Side-chain replacements in a minibinder against a bacterial DUF5329 protein

Our target is a bacterial DUF5329 domain-containing protein, with this sequence: MNPFLKLCLFLLLAGFGVQTQAATEVRNEARDIEALIQTVAHLQGATFLRNGSEYTAVKAAEHLRLKWKNAGSRVKTAEQFIDYCATRSSMSGETYRIRLVDGKTVDSAVFLRARLKELRGAPATARPATR

We start from this 81-residue minibinder: SLAEAKFAHYLINQMILELRFDLNQLDLDSEAGRARAAEIRAIMAELKAQRAAVKAEMAILFEETGEVPGADDQRDGEFDQ

This is the structural model for those sequences.
């Protein structure tokens, strides 16, 4: 291999690798999942809807934590957490929804994906971001 | 296959925990609430029997493959209270 080409290739790889590799550690996924559960727990006054049943924010957060624990190693990312634990009932297939204090009703998965995007846009001092 | 049995175990546990949350919401002072509670408990009993059968199959498949059961494969009791 030409030593000159090897140096040029090294510089290109170094430039590409520096800006993003620190942002994607496995530990960050569990922190994101915990932050999503805490977001649910702190939606005081919101009503969590499933199959005609209503849950408080605290009960919904407890339910999500139990579903996450049951999912175990099947959930490796925050996106998978939303898909497996926060999207729909395993009994009925119906989507989970949130009635917010302003009266708006949204799908839980849509709400949590938007929240996840916010968390991942945070400054590097809070956690690395991949924006 | 072992992966399929593990998924069935996971899904049955998800169903049981959801039914338990439904059960905890019922008004047991009403006849309708008591009737629904009895329906839920019967469905939960059937799911628990299916989970036991799946766990027995998993035990056979663990022996056949040599894989050691993990925490995911043994998790049941905290959903059944």
């Amino acid at each position: 291999m030409n030593p000159f080409l090897k140096l040029c290739l090294f510089l290109l790889l170094a430039g590409f690798g520096v800006q993003t590799q620190a942002a994607t550690e496995v530990r960050n996924e569990a922190r994101d999942i915990e932050a999503l559960i805490q977001t649910v727990a702190h939606l005081q006054g919101a009503t969590f809807l499933r199959n005609g049943s209503e849950y408080t924010a605290v009960k919904a957060a407890e339910h999500l934590r139990l579903k996450w624990k049951n999912a175990g190693s099947r959930v490796k990312t925050a996106e998978q957490f939303i898909d497996y634990c926060a999207t729909r009932s395993s009994m009925s297939g119906e989507t989970y929804r949130i009635r917010l204090v302003d009266g708006k009703t949204v799908d839980s998965a849509v709400f949590l994906r938007a929240r996840l995007k916010e968390l991942r846009g945070a400054p590097a001092t809070a956690r690395p971001a991949t924006r | 296959s072992l992966a399929e049995a593990k998924f069935a175990h996971y899904l049955i546990n998800q169903m049981i925990l959801e039914l338990r949350f439904d059960l905890n919401q019922l008004d047991l002072d009403s006849e309708a609430g008591r009737a629904r509670a009895a329906e839920i408990r019967a469905i939960m009993a059937e799911l628990k029997a299916q989970r036991a059968a799946v766990k027995a199959e998993m035990a056979i498949l663990f022996e056949e493959t040599g894989e050691v059961p993990g925490a995911d494969d043994q998790r049941d009791g905290e959903f059944d209270q």

The site centers on the target's helical stretch from K59 to A71. Around it lie strand residues R50 and Y55, a loop from G72 to R74, and another from S89 to M91. The binder lays its first helix across this surface, while its third helix and tail reach the target's K69 to S73.

Every structure and every change in binding you will meet is computed by a model, and none is measured. Replacements are always in the binder, and each variant is compared with the parent, the best design up to that point.

1. In the Y10Q, E18W variant, the predicted interaction with the target is greatly weakened. The parent's Y10 rests against target N70, A71 and R74. Its E18 forms a salt bridge with target K67 and hydrogen bonds to S89, Y96 and the backbone of S90 and M91. The variant cannot be placed reliably, so we have no new contacts to inspect. Losing an aromatic face and putting a bulky ring among polar partners could both contribute.

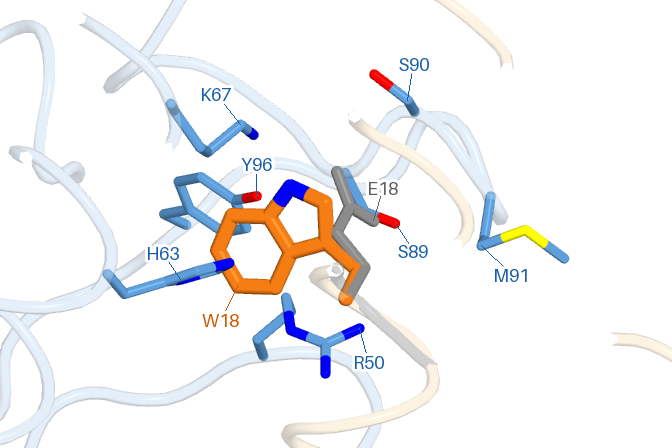
E18W laid onto the parent's pose near target K67, S89 and Y96, with the old side chain gray, the new one orange and target residues blue. Only one of the repeated predictions is pictured each time, with dashes for its possible hydrogen bonds; the text goes by what most predictions agree on, which may be fewer bonds.

2. The model classes Q14Y with D72L as strongly affinity-reducing. Again, it finds no trustworthy arrangement. In the parent, Q14 lies against target K67 and N70, where tyrosine may be too large. Binder D72 hydrogen-bonds to target S73, which a leucine side chain cannot do.

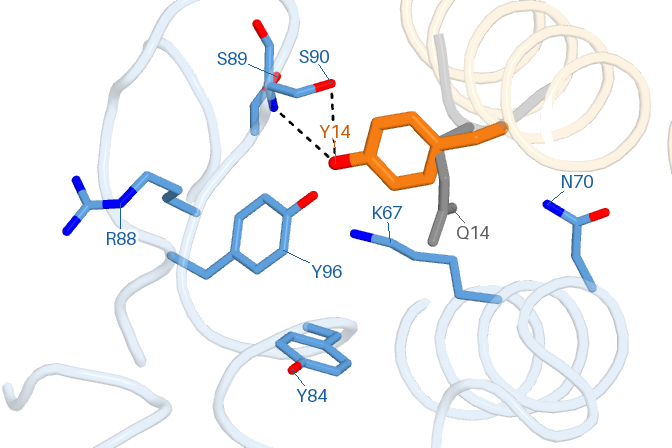
Q14Y with target K67, N70, Y84 and S90.

3. Per the model, A3R, Q14L, F21Y and E78R together probably lower affinity sharply. L14 touches target K67 and S90, but no longer N70. Y21 gains a hydrogen bond to the target's K59 backbone but leaves L66, which F21 covered. R78 gives up the salt bridge to target K69, perhaps repelled by it, and R3 finds no lasting partner. We cannot divide the blame.

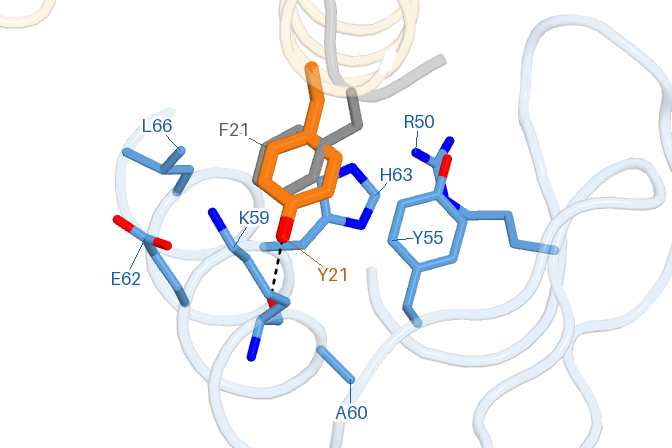
F21Y among target Y55, K59, H63 and L66.

4. For the Q14N, Q74N variant, predicted binding improves. Where Q14 only leaned on target K67 and N70, the shorter N14 hydrogen-bonds to N70 and S90, apparently holding its amide at a suitable distance from both. Binder position 74 has no steady contact before or after, so N14 is the likelier cause, though it is not tested alone. Both replacements go forward into the new parent.

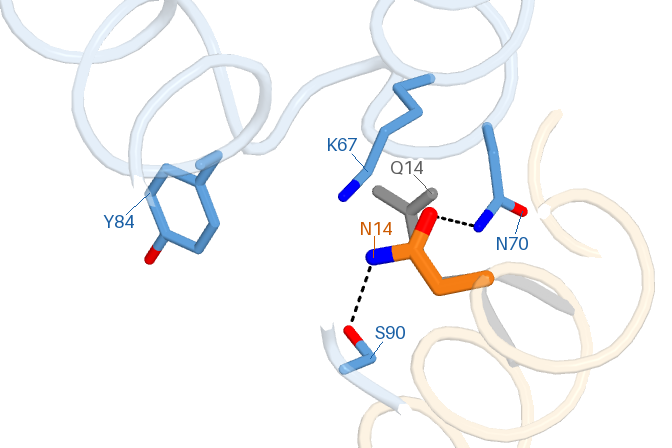
Q14N with target K67, N70, Y84 and S90.

5. L17A with Q25F likely makes a much looser binder than the parent. L17 sits against target L66 and K67, whereas alanine only grazes L66 and N70, presumably leaving a gap. F25 touches target Y55 and K59 but loses Q25's hydrogen bond to the E54 backbone. Binder Y10 and D22 also lose hydrogen bonds, so the disturbance spreads along the helix.

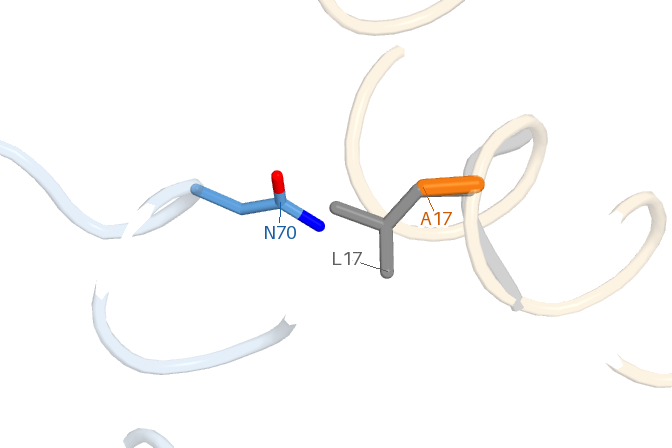
L17A near target N70, with the old binder laid onto the new pose.

6. For N14E with I16H, the model expects binding to fall. E14 keeps the hydrogen bonds to target N70 and S90 and even adds a salt bridge to K67, while position 16 stays out of contact. But binder E18 loses its bond to the target's M91 backbone, and D22 its bond to Y55. Perhaps a second carboxylate near K67 unsettles its neighbors.

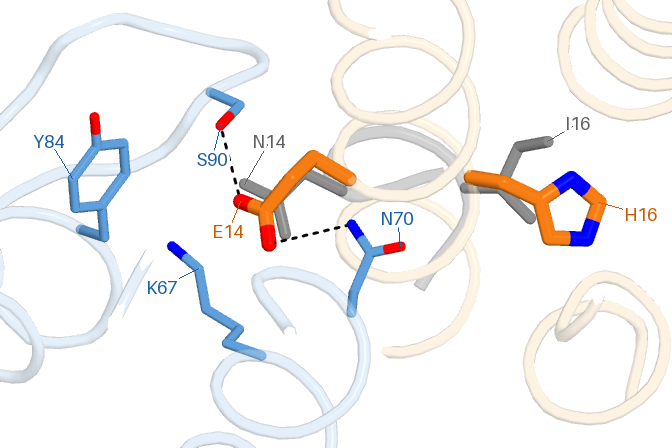
N14E and I16H, with target K67, N70 and S90.

7. In the M15N, L17E variant, the modelled interaction is weakened by a wide margin. M15 lay against target S90 and M91; N15 hydrogen-bonds to S90 and still touches M91. E17 keeps leucine's neighbors, target L66 and K67, and adds H63, but forms no salt bridge. A charge beside L66 may be costly, as may shrinking the nonpolar surface offered to M91.

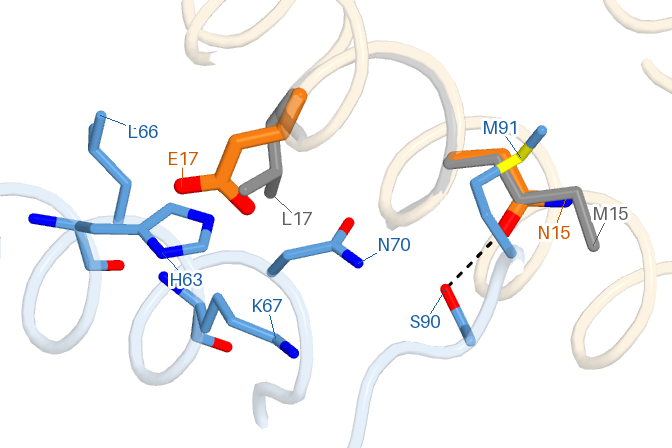
L17E and M15N, with target H63, L66, K67, S90 and M91.

8. The variant carrying Y10W, M15R, Q25N and E67D is classed as affinity-reducing in the prediction. W10 keeps target N70, R74 and Y84 but loses A71 and the main-chain hydrogen bond to N70. R15 adds a bond to the target's S90 backbone, N25 trades the E54 backbone for K59, and binder position 67 stays out of contact. Meanwhile, binder F21 slips off target E62 and L66, a loss the new hydrogen bonds may not repay.

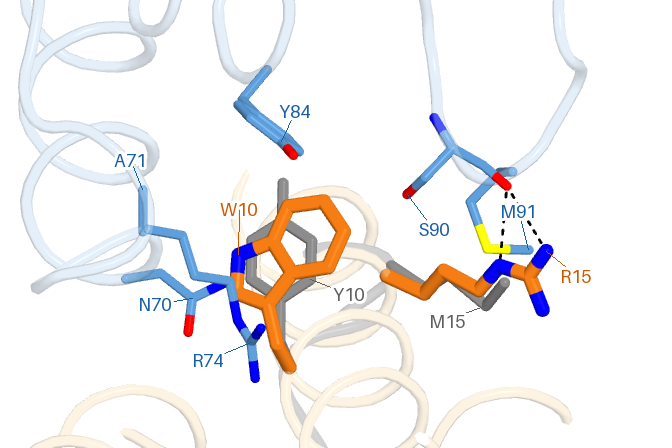
Y10W and M15R, with target N70, A71, R74, Y84, S90 and M91.

9. Per the model, M15D with Q25M probably lowers affinity. D15 hydrogen-bonds to target S90 and still touches M91. M25 stays on target Y55 but cannot reproduce glutamine's bond to the E54 backbone, and binder E18 loses bonds to S89 and the S90 backbone. Asparagine, arginine and aspartate at 15 all bond to S90 in poorer variants, hinting that methionine's nonpolar character is worth more.

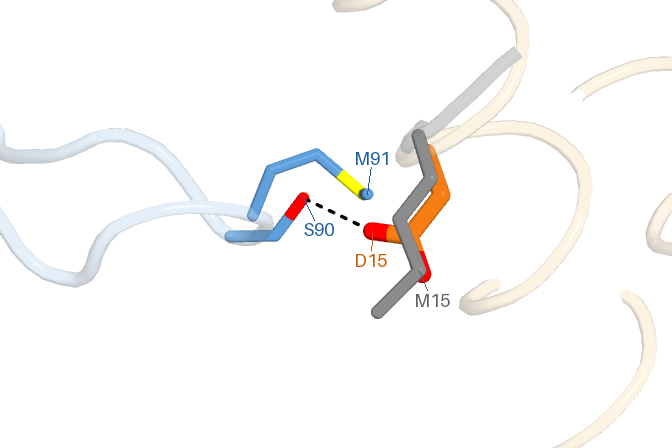
M15D beside target S90 and M91.

10. For the E18Q, D22N variant, predicted binding deteriorates severely. Both acids become amides of nearly the same shape. Q18 abandons target K67, S89 and Y96, touching N51 and M91 and bonding to Y55 instead. N22 keeps the hydrogen bond to target Y55 but loses the salt bridge to R50. Shape alone seems insufficient, with charge likely mattering at one position or both.

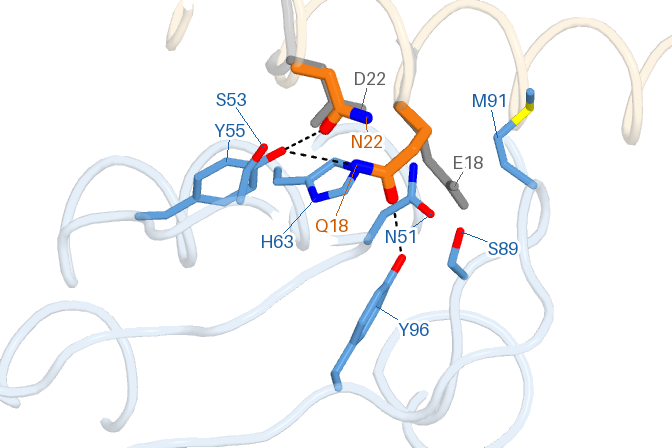
E18Q and D22N, with target N51, Y55, S89, M91 and Y96.

11. Y10W with A71E likely gives a looser binder than the parent. Binder position 71 has no steady contact either way. This time W10 keeps the main-chain bond to target N70, but again it loses target A71, and again binder F21 leaves L66. The repetition suggests that the larger ring shifts how the helix sits.

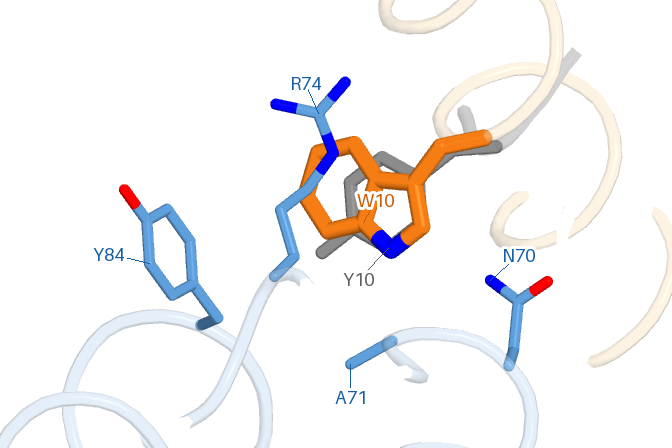
Y10W with target N70, A71, R74 and Y84.

12. For Y10F with L47F, the model expects binding to fall. F10 retains target N70, A71 and R74 but loses Y84, which tyrosine's hydroxyl may help it reach. F47, in the second helix, meets target M91, which leucine only brushed. Binder F21 drifts off target E62 and L66, and either replacement could be responsible.

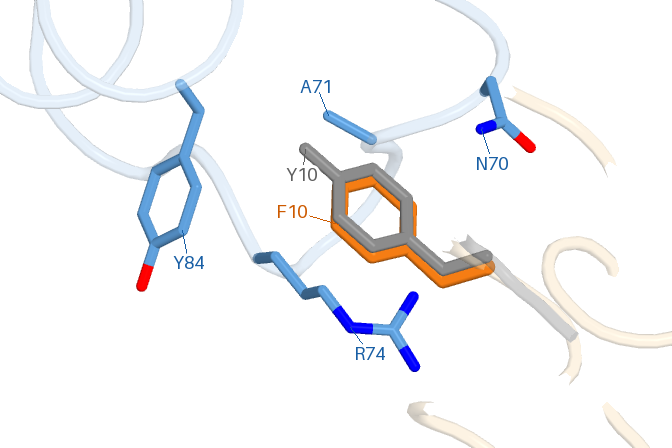
Y10F with target N70, A71, R74 and Y84.

13. In the L11I, D22E variant, the predicted interaction is strengthened. I11, like leucine, only skims target S90. E22 gives up aspartate's salt bridge to target R50 and hydrogen bond to Y55, making just light contact with S53 and Y55. The contacts do not explain the gain. They do suggest that the R50 bridge is dispensable, casting more suspicion on E18Q in variant 10. Both replacements join the parent.

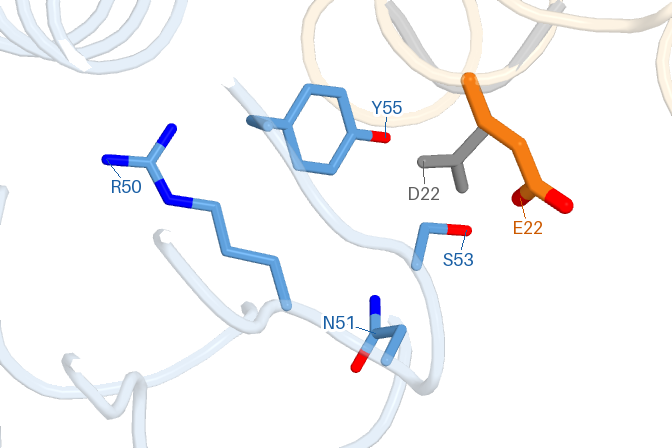
D22E near target R50, N51, S53 and Y55.

14. The model classes E18V with E22Y as strongly affinity-reducing. It cannot settle on a bound structure. Valine's side chain can make none of E18's polar bonds to target K67, S89 and Y96. Since E22 hardly engages the target, position 18 is the likelier culprit, though tyrosine's bulk could also interfere.

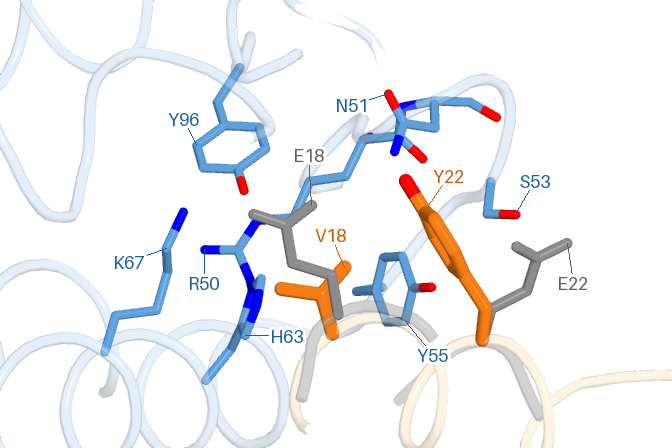
E18V and E22Y laid onto the parent's pose, with target R50, Y55, K67 and Y96.

15. Per the model, E18N with F21Q probably lowers affinity a great deal. No dependable placement emerges. Asparagine lacks both the charge and the reach of E18. Glutamine removes the ring that F21 spreads over target K59, E62, H63 and L66, so two major contact points change at once.

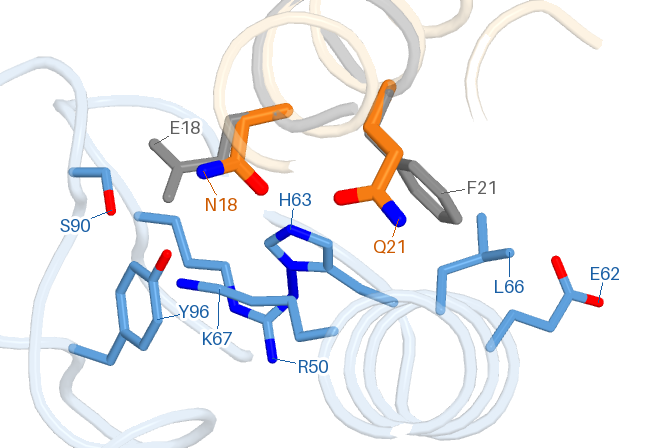
E18N and F21Q laid onto the parent's pose, with target H63, L66, K67 and Y96.

16. For the N13F, L17M, F21Y, E78R variant, predicted binding deteriorates drastically. Here too, the pose is uncertain. In the parent, N13 grazes target N70, L17 and F21 share L66, and E78 pairs with K69. F21Y and E78R also appear in variant 3, so both are suspect, but we never see them apart.

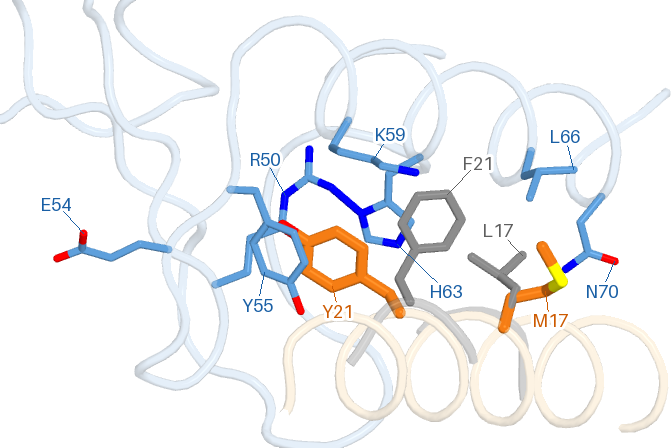
F21Y and L17M laid onto the parent's pose, with target Y55, K59, H63 and L66.

17. E18D with R75Q likely makes the binder looser than its parent. D18 keeps the salt bridge to target K67 and the bonds to S89, Y96 and the S90 backbone, and adds one to H63, but loses M91. Q75 keeps arginine's bond to the target's K69 backbone without resting against that residue. This is a milder setback than any with an uncharged residue at 18, suggesting that the carboxylate matters most and its reach next.

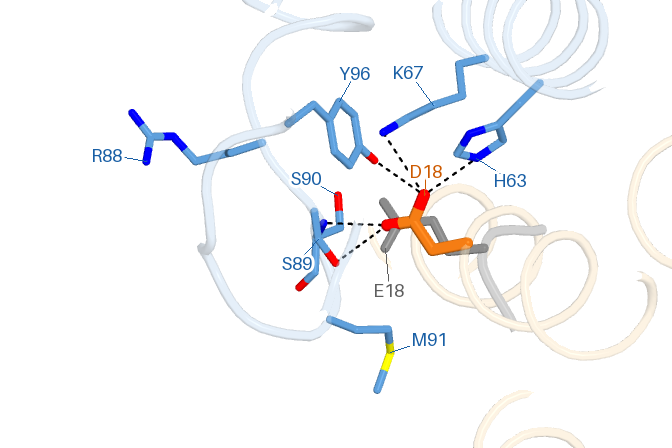
E18D with target H63, K67, S89, M91 and Y96.

18. For F7Y, N24D, D76L and E78L together, the model expects binding to rise. L78 loses the salt bridge to target K69 but stays against it, plausibly along the lysine's hydrocarbon stem. Y7, like phenylalanine, only brushes target R74, and positions 24 and 76 have no steady contact. Elsewhere, binder N13 gains a hydrogen bond to target N70, and E18 gains one to N51 while releasing K67 and the S90 backbone. No single replacement can take the credit, and all four go forward.

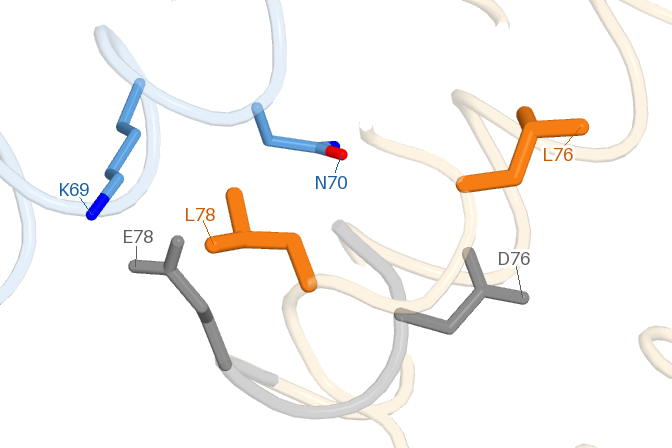
E78L and D76L, with target K69 and N70.

19. In the L17A, E18L, F21Q, L78V variant, the predicted interaction is greatly weakened. The model offers no convincing complex. Alanine and glutamine cut back the nonpolar surface over target H63 and L66, leucine cannot keep E18's bonds to N51 and S89, and valine shortens the side chain facing K69.

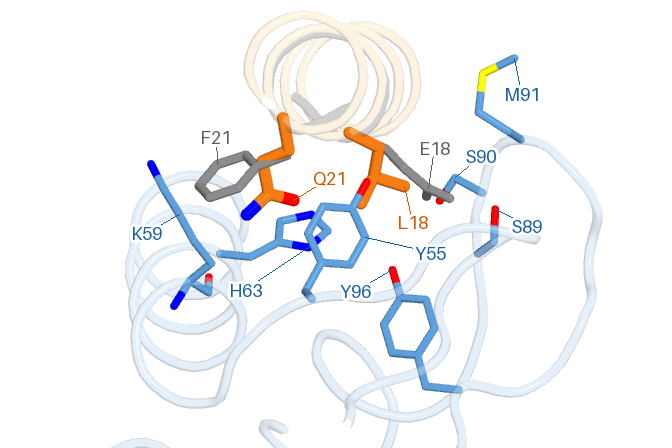
E18L and F21Q laid onto the parent's pose, with target Y55, H63, S89 and M91.

The best design overall is therefore variant 18, carrying F7Y, L11I, Q14N, D22E, N24D, Q74N, D76L and E78L. It is predicted to bind far better than the start, with a confidently modelled interface.

Here is its sequence: SLAEAKYAHYIINNMILELRFELDQLDLDSEAGRARAAEIRAIMAELKAQRAAVKAEMAILFEETGEVPGADDNRLGLFDQ

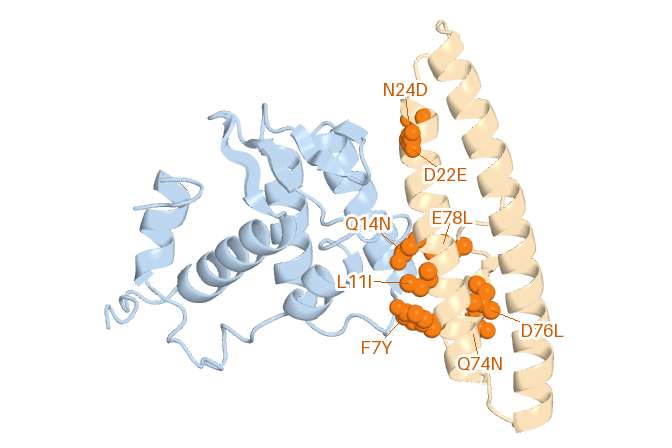
The final complex, with the target pale blue, the binder pale orange, and side chains that differ from the start as orange spheres.

So what does this target want? Replacements always come in groups here, so every preference is an inference. The predictions favor a first helix with a nonpolar core: L17 and F21 over target H63 and L66, and M15 and L19 against target M91. At binder position 18 they favor glutamate, which reaches the target's S89 loop even when its bridge to K67 is gone. Around target N70 they favor tyrosine at 10 and a short, neutral amide at 14, supported by N13.

At the edges, the favored design keeps Q25 bonded to the target's E54 backbone and D72 bonded to S73, with L78 against target K69 and F79 against L66 and N70. Salt bridges from binder positions 22 and 78 appear optional.

The predictions argue against removing the acid at 18, shrinking or charging 17, putting polar side chains at 15 or 21, changing the ring at 10, and placing arginine at 78, opposite target K69. They also caution against accepting a new hydrogen bond or salt bridge without checking what its neighbors lose.